Student: The target is ribosome-binding factor A from Dokdonella: MADFTRSDRVAVQLRKEIAVLVHQAVRDHALPSVSVSDVEVTKDLDVAKVFVTTLLSEQSTVAVKALNEMAFEFRRELSRTLKMRRVPEIRFYYDDSVDRGERIESLLRENPPKDD

The starting binder is a nanobody: QVQLVESGGSLVQPGGSLRLSCAASGRTSDIIQMGWFRQAPGKEREFVAAIDLGFSDTNYADSAKGRFTLSRDNTKNTVYLQMNSLKPDDTAVYYCAAQVLPVRHMRVEHVDYWGQGTQVTVSS

This is the structural model for those sequences.
Amino acid sequence: MADFTRSDRVAVQLRKEIAVLVHQAVRDHALPSVSVSDVEVTKDLDVAKVFVTTLLSEQSTVAVKALNEMAFEFRRELSRTLKMRRVPEIRFYYDDSVDRGERIESLLRENPPKDD
Amino acid sequence: QVQLVESGGSLVQPGGSLRLSCAASGRTSDIIQMGWFRQAPGKEREFVAAIDLGFSDTNYADSAKGRFTLSRDNTKNTVYLQMNSLKPDDTAVYYCAAQVLPVRHMRVEHVDYWGQGTQVTVSS
Repeated sequence: MADFTRSDRVAVQLRKEIAVLVHQAVRDHALPSVSVSDVEVTKDLDVAKVFVTTLLSEQSTVAVKALNEMAFEFRRELSRTLKMRRVPEIRFYYDDSVDRGERIESLLRENPPKDD
Repeated sequence: QVQLVESGGSLVQPGGSLRLSCAASGRTSDIIQMGWFRQAPGKEREFVAAIDLGFSDTNYADSAKGRFTLSRDNTKNTVYLQMNSLKPDDTAVYYCAAQVLPVRHMRVEHVDYWGQGTQVTVSS
């Protein structure tokens, strides 16, 4: 129970910083337009799953693959800016639920995605 | 280029258990997620369970939670679906699925490779 709450707080913090890094990467590497829709952190705090959307669904493969190739760099930058003892490993996933209007937007920051 | 071969489907009594396996061969290095779908007669193919091969994270359809367990054998490119407490409603052809794009919710339209299916029948 305490680990679940801690992972939620880490996820909220990471989402803000990761969104900035993703916007920079899109610009710097001419990627398709990408938005961070959600971040979930595993209960052991080892992995941060970053869910992203693209303007067109067919762009998702190129965008997600490129972002995952940069994941080590993102983790390194987060270590510098967040002063966390240990930053989770970063992995990007396409978020098809946001495109389909199936996800309820977080009403409160403390609420995790339904499938945690 | 990738072939998926399912096995383990059988006829079983309600309350029984089965273990399905799916062996992947060919150019498997690009596969990021694997999972199981099922299709009962007259119904659409539906999601059952998926695993992210990179760190063995699993997720399950509501109908499978608590009864089914998805696991993998890294050395054989094989995933297993342990199905316990089987019900007649679980009767279906079970398909192994694999995809190269990691997605939040594995759906039929995202699957790049399908197996041929293995029949599971739960009947008294």

Where do they meet?

Tutor: On a target surface of strands, including Lys49, Arg91 and Tyr93, flanked by helices and a loop carrying Asp95 and Asp96. The binder reaches it with its CDR2 and CDR3 loops. Numbering runs sequentially along each chain, not by an antibody scheme. Nothing here is measured in a lab; every structure and effect is a computer prediction.

Student: Take binder Met34 to Ala in CDR1, Gly54 to His in CDR2 and Pro102 to Asp in CDR3. Met34 has no lasting contact, Gly54 grazes target Arg91, and Pro102 rests on target Val64 and Tyr93, pairing backbones with Tyr94. Does binding improve?

Tutor: Yes, predicted binding goes up, so this becomes the template, the best design so far and the base for further substitutions. Ala34 stays out of contact, His54 hydrogen-bonds to Arg91, and Asp102 adds a salt bridge to it while keeping proline's contacts. Engaging that arginine probably helps, though the credit cannot be divided.

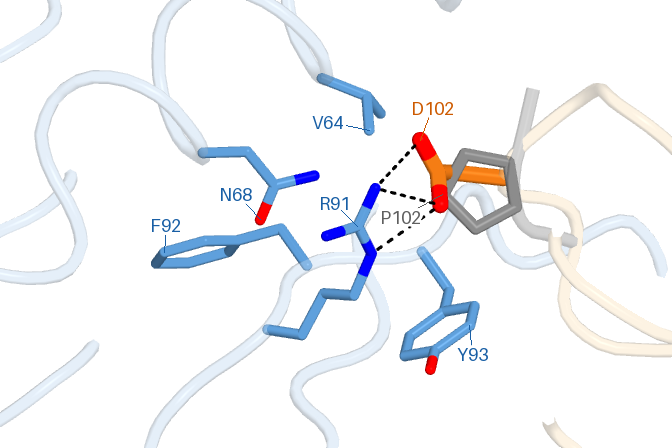
Binder Pro102 to Asp near target Val64, Arg91 and Tyr93, with the old side chain gray, the new orange and target residues blue. Dashes in these pictures mark polar contacts in a single prediction; only those that persist from model to model count as bonds in the text.

Student: Binder Asp57 forms a salt bridge with target Lys49, and Leu101 brushes target Thr61. Is the target held less tightly after Asp57 to Pro with Leu101 to Ile?

Tutor: Yes, far less tightly in the prediction. Pro57 hardly reaches Lys49, and Ile101 makes no stable contact. Losing the charge pair may be responsible, but proline also constrains the backbone, and Ile101 could contribute.

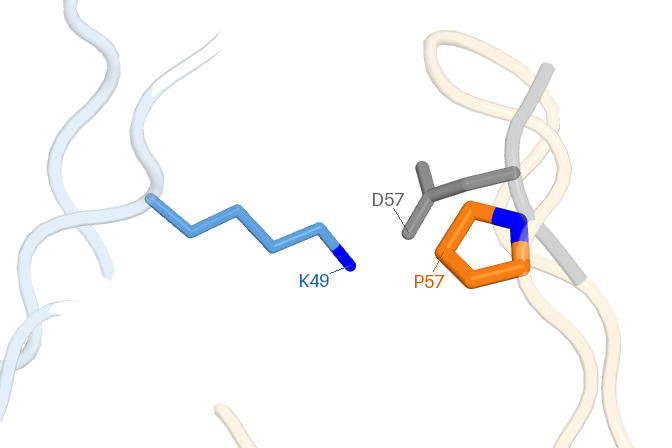
Binder Asp57 to Pro beside target Lys49.

Student: What does binder Asp102 to Val do? The aspartate touches target Val64, Arg91, Tyr93 and Tyr94.

Tutor: It sharply weakens predicted binding, and no reliable arrangement of the complex emerges. Valine cannot pair with Arg91's charge. Neither could the original proline, so valine's branched shape may also fit poorly.

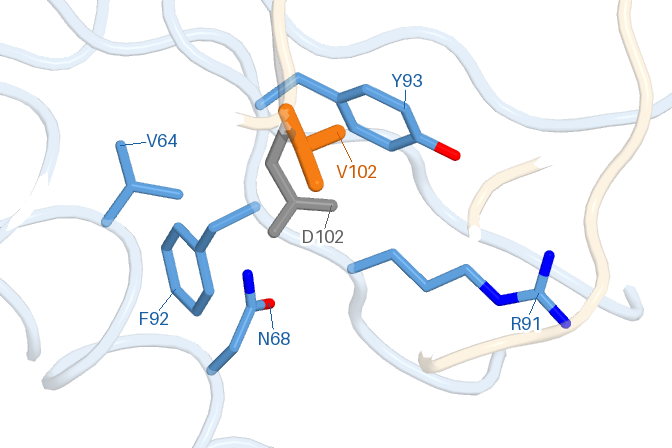
Binder Asp102 to Val near target Val64, Arg91 and Tyr93.

Student: Now binder His54 to Gln, Arg104 to Ile and Arg107 to Lys. His54 hydrogen-bonds to target Arg91. Arg104 lies on target Phe51, salt-bridges Asp38, Glu40 and Asp95, and pairs backbones with Tyr94. Arg107 bridges to target Asp96, near Arg100. Should I worry?

Tutor: Yes, binding is predicted to worsen greatly, with no trustworthy placement of the binder. Putting a hydrocarbon side chain into the acidic cluster around binder position 104 is the likeliest cause, though it is not isolated.

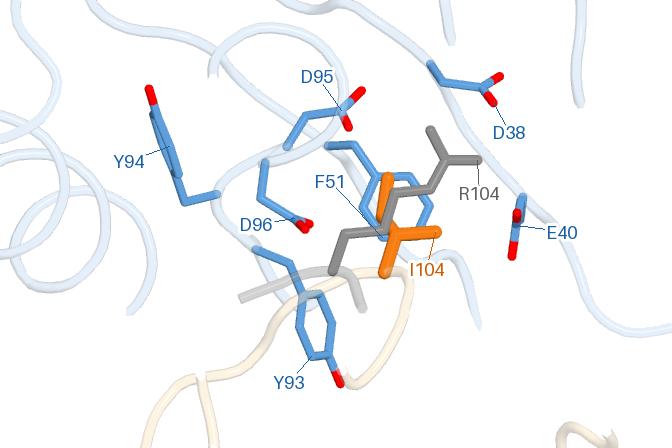
Binder Arg104 to Ile, overlaid on the template's pose, near target Asp38, Glu40, Phe51 and Asp95.

Student: Binder Leu53, in CDR2, has no lasting target contact. Is Leu53 to Met an upgrade or a downgrade?

Tutor: Neither; it is a predicted sideways move, and the template stays. Methionine makes no lasting contact either, which probably explains the indifference.

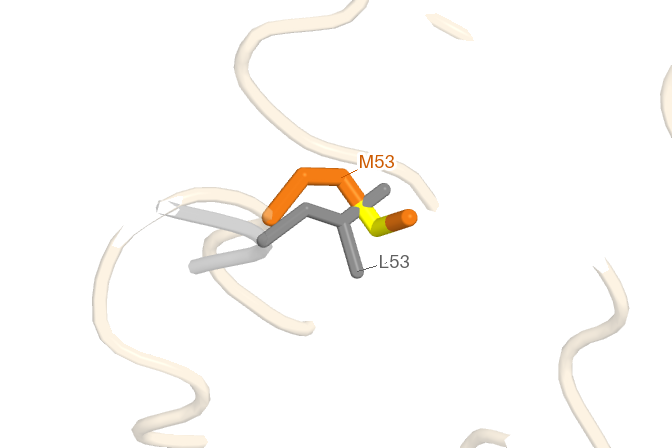
Binder Leu53 to Met, with no target residue close enough to draw.

Student: Consider binder Ile32 to Tyr, Asp52 to Glu and Asp57 to Lys. Ile32, in CDR1, grazes target Arg91 and Tyr93. Both aspartates pair with target Lys49, and Asp52 hydrogen-bonds to Tyr93. Is this variant stronger than the template?

Tutor: No, it is predicted to be much weaker. Tyr32 leans on Arg91 and Glu52 keeps aspartate's partners, but Lys57 only skims target Thr42, and His54's hydrogen bond shifts from Arg91 to target Glu89. Placing a positive charge by Lys49 plausibly hurts, though the larger residues at 32 and 52 might too.

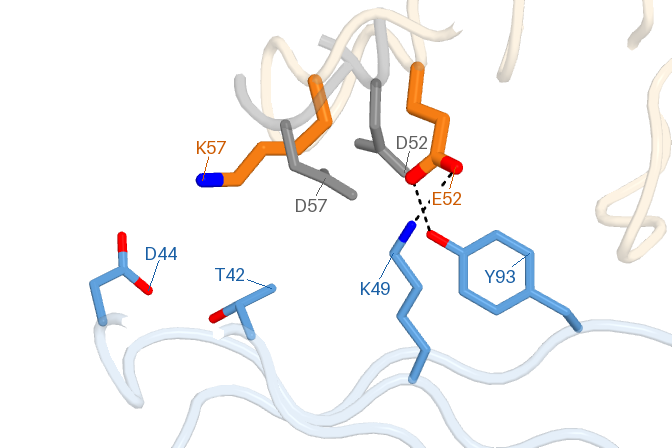
Binder Asp52 to Glu and Asp57 to Lys near target Thr42, Lys49 and Tyr93.

Student: Binder Asp102 bridges to target Arg91, and His105 hydrogen-bonds to target Asp96. Does Asp102 to Glu with His105 to Arg improve binding?

Tutor: Yes, computed binding rises, and this is the new template. Glu102 keeps aspartate's contacts, adding a salt bridge to target Lys65 and a hydrogen bond to Asn68. Binder Val100 gains a backbone hydrogen bond to Lys65, and His54 one to Glu89. Arg105 has no steady partner, so glutamate's longer reach, spanning helix and strand, is the likelier benefit.

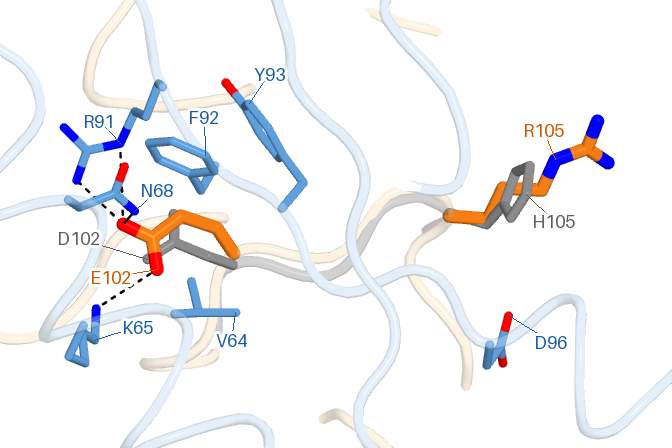
Binder Asp102 to Glu and His105 to Arg near target Lys65, Asn68, Arg91 and Asp96.

Student: Binder Ile32 now just brushes target Lys65 and Arg91. Does the grip loosen after Ile32 to Ala?

Tutor: No, it is predicted to tighten, and Ala32 joins the template. Alanine merely grazes Lys65, so the contacts do not explain the gain. Perhaps a smaller side chain leaves its neighbors more room.

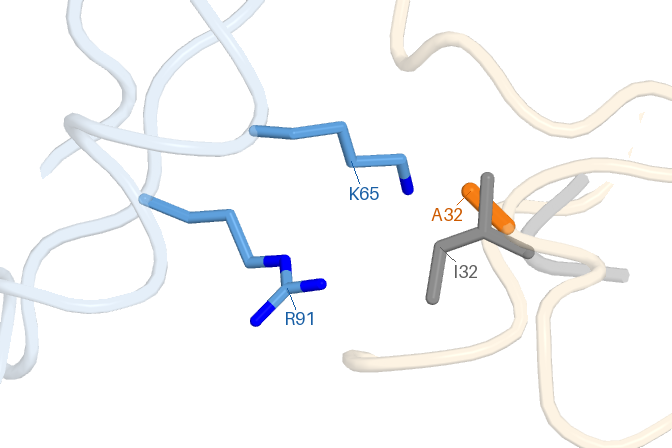
Binder Ile32 to Ala near target Lys65 and Arg91.

Student: Binder His54 lies against target Arg91 and hydrogen-bonds to it and Glu89. What does His54 to Tyr do?

Tutor: Nothing notable; predicted binding holds steady, and His54 stays. Tyrosine rests against both residues and hydrogen-bonds only to Glu89. The extra packing may offset the lost bond.

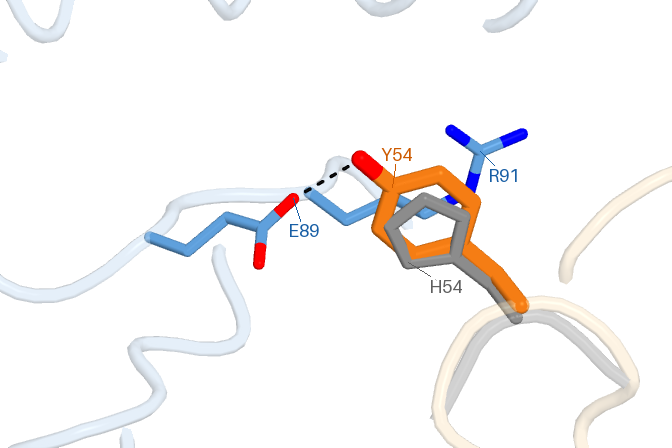
Binder His54 to Tyr beside target Glu89 and Arg91.

Student: Binder Asp52 sits against target Tyr93 and hydrogen-bonds to it. Is Asp52 to Phe a concern?

Tutor: Yes, binding is expected to fall steeply. Phenylalanine still touches Tyr93 but cannot make that hydrogen bond, and binder Val100 and Glu102 lose their links to target Lys65. The bulky ring may displace CDR3 as well.

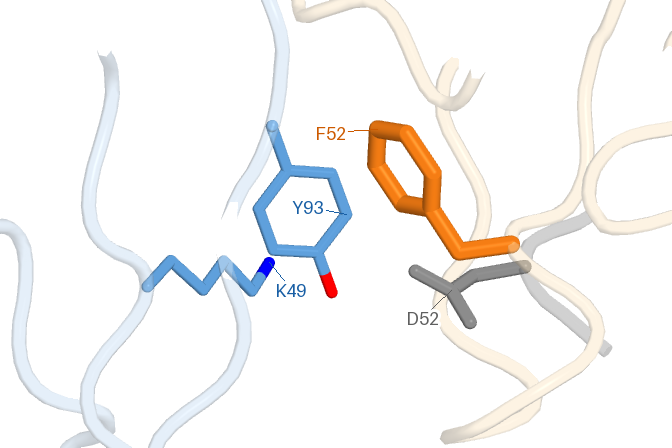
Binder Asp52 to Phe near target Lys49 and Tyr93.

Student: Binder Glu102 salt-bridges target Lys65 and Arg91 and hydrogen-bonds to Asn68. Is Glu102 to Gln an upgrade or a downgrade?

Tutor: A predicted downgrade. Glutamine hydrogen-bonds to Arg91 and the target's Phe92 backbone and still pairs with Tyr94, but the salt bridges and the Asn68 bond go. Since it is nearly glutamate's size, this suggests the charge itself matters.

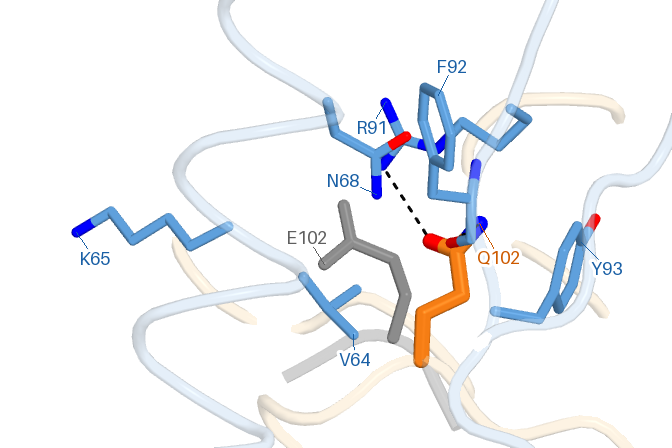
Binder Glu102 to Gln near target Lys65, Asn68, Arg91 and Phe92.

Student: Take binder Asp57 to Tyr, Arg105 to Lys and Arg107 to Lys. Asp57 pairs with target Lys49, Arg105 skims target Ser97, and Arg107 bridges to target Asp96 beside Arg100. Is this variant stronger than the template?

Tutor: No, weaker in the prediction. Lys107 keeps the Asp96 bridge, and Lys105 just brushes Asp96. Tyr57 covers target Thr42, Val47 and Lys49 without a charge pair, while binder His54 loses its hydrogen bonds. Packing may be a poor replacement for those polar links, though no substitution is isolated.

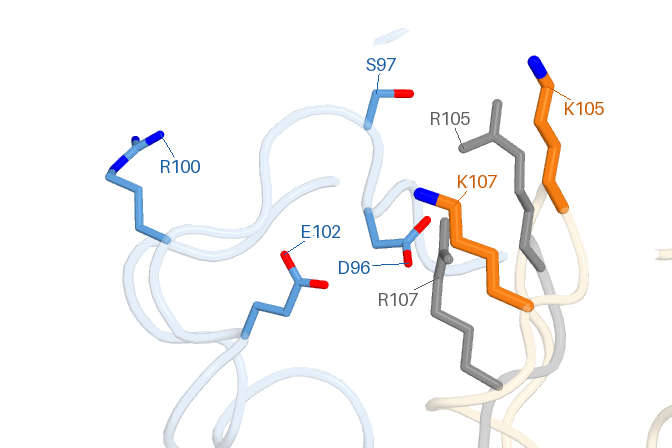
Binder Arg107 to Lys and Arg105 to Lys near target Asp96, Ser97 and Arg100.

Student: Binder His54 engages target Glu89 and Arg91, Val100's backbone bonds to target Lys65, and Glu102 bridges to Lys65 and Arg91. Does combining His54 to Tyr, Val100 to Trp and Glu102 to Gln improve binding?

Tutor: No, modelled binding is far worse. Tyr54 and Gln102 behave much as they do singly, while Trp100 loses the Lys65 bond and scarcely reaches target Thr61. Binder Arg104 also packs less closely. The drop exceeds that for Gln102 alone, so tryptophan's bulk or the combination probably adds a cost.

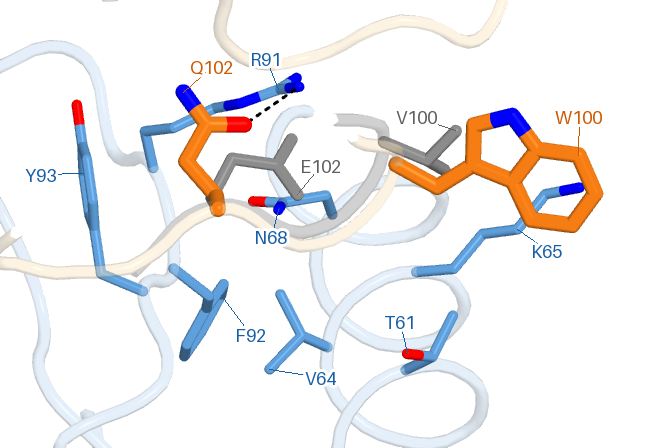
Binder Glu102 to Gln and Val100 to Trp near target Thr61, Lys65 and Arg91.

Student: Binder Phe55 lies across target Val47, Lys49, Glu89 and Arg91. Arg104 fills the acidic cluster, and Arg107 pairs with target Asp96. Is the target bound less tightly after Phe55 to Tyr, Arg104 to Lys and Arg107 to Lys?

Tutor: Yes, much less tightly, as predicted structures go. Tyr55 trades Lys49 and Glu89 for target Tyr93, and Lys107 still pairs with Asp96. Lys104 keeps only Glu40 and Phe51. Arginine's broad, flat tip can engage several acids at once, so its loss is a plausible cause.

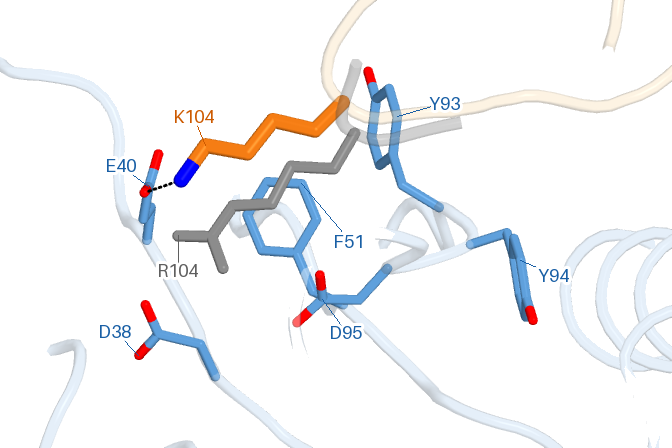
Binder Arg104 to Lys near target Asp38, Glu40, Phe51 and Asp95.

Student: What does binder Glu102 to Ser with Arg104 to Lys do? Glu102 bridges to target Lys65 and Arg91, and Arg104 to target Asp38, Glu40 and Asp95.

Tutor: It greatly weakens predicted binding. Ser102 hydrogen-bonds to Arg91, and Lys104 rests on target Phe51 and Asp95, but neither forms a salt bridge. Both still pair backbones with target Tyr94, which apparently is not enough.

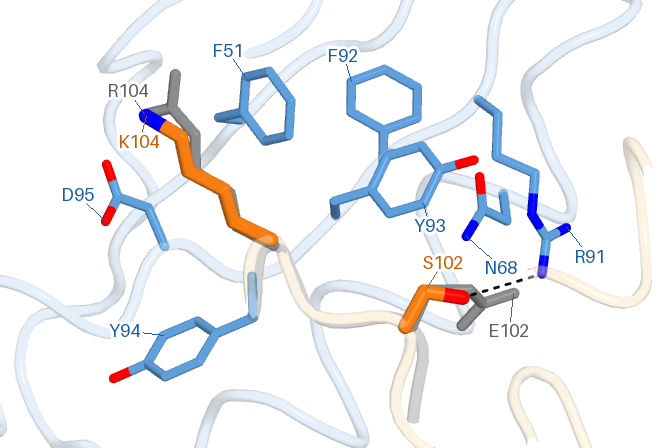
Binder Glu102 to Ser and Arg104 to Lys near target Phe51, Arg91, Tyr94 and Asp95.

Student: And binder Phe55 to Leu, Val100 to Leu and Arg104 to Lys? Phe55 covers the target strands around Val47, Val100 bonds to target Lys65, and Arg104 holds the acidic cluster. Should I worry?

Tutor: Yes, a large loss is predicted. Leu55 touches target Val47, Arg91 and Tyr93, and Leu100 keeps its backbone bond. Lys104 again lacks salt bridges, and binder Glu102 loses Lys65. Every variant replacing Arg104 fares badly, which implicates it, although each carries other substitutions.

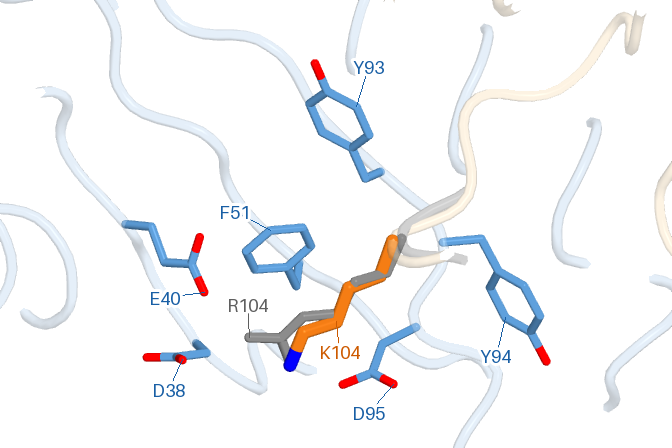
Binder Arg104 to Lys beside target Asp38, Glu40, Phe51 and Asp95.

Student: Which design is best overall?

Tutor: The template carrying Ala32, Ala34, His54, Glu102 and Arg105, which is predicted to bind far better than the start: QVQLVESGGSLVQPGGSLRLSCAASGRTSDIAQAGWFRQAPGKEREFVAAIDLHFSDTNYADSAKGRFTLSRDNTKNTVYLQMNSLKPDDTAVYYCAAQVLEVRRMRVEHVDYWGQGTQVTVSS

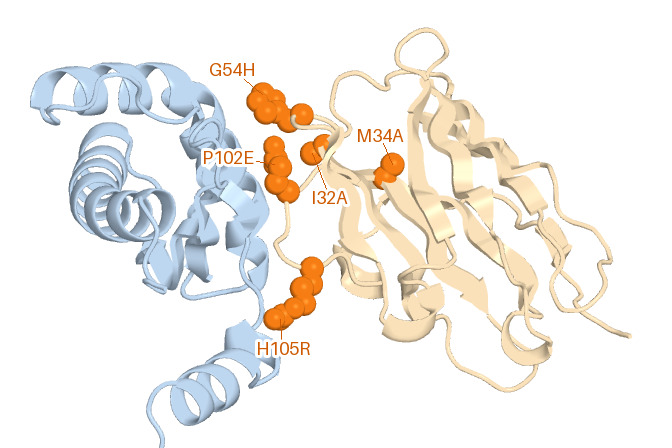
The final complex, with the target pale blue, the binder pale orange and side chains that differ from the start as orange spheres.

Student: So what does this target want from a binder?

Tutor: The predictions favor a CDR3 that pairs backbones with target Tyr94 and matches the charges on either side: glutamate at binder position 102 for target Lys65 and Arg91, and arginine at 104 for target Asp38, Glu40 and Asp95. A positive side chain at binder 107 meets target Asp96.

In the binder's CDR2, they favor aspartate at 52 for target Tyr93, histidine or tyrosine at 54 for Glu89 and Arg91, and aspartate at 57 for Lys49, with Phe55 lying across the strands. In CDR1, small alanine suits position 32.

They disfavor valine or glutamine at binder 102 and phenylalanine at 52. Less certainly, because those substitutions come in groups, they also argue against replacing Arg104, even with lysine, removing the acid at 57, or putting tryptophan at 100.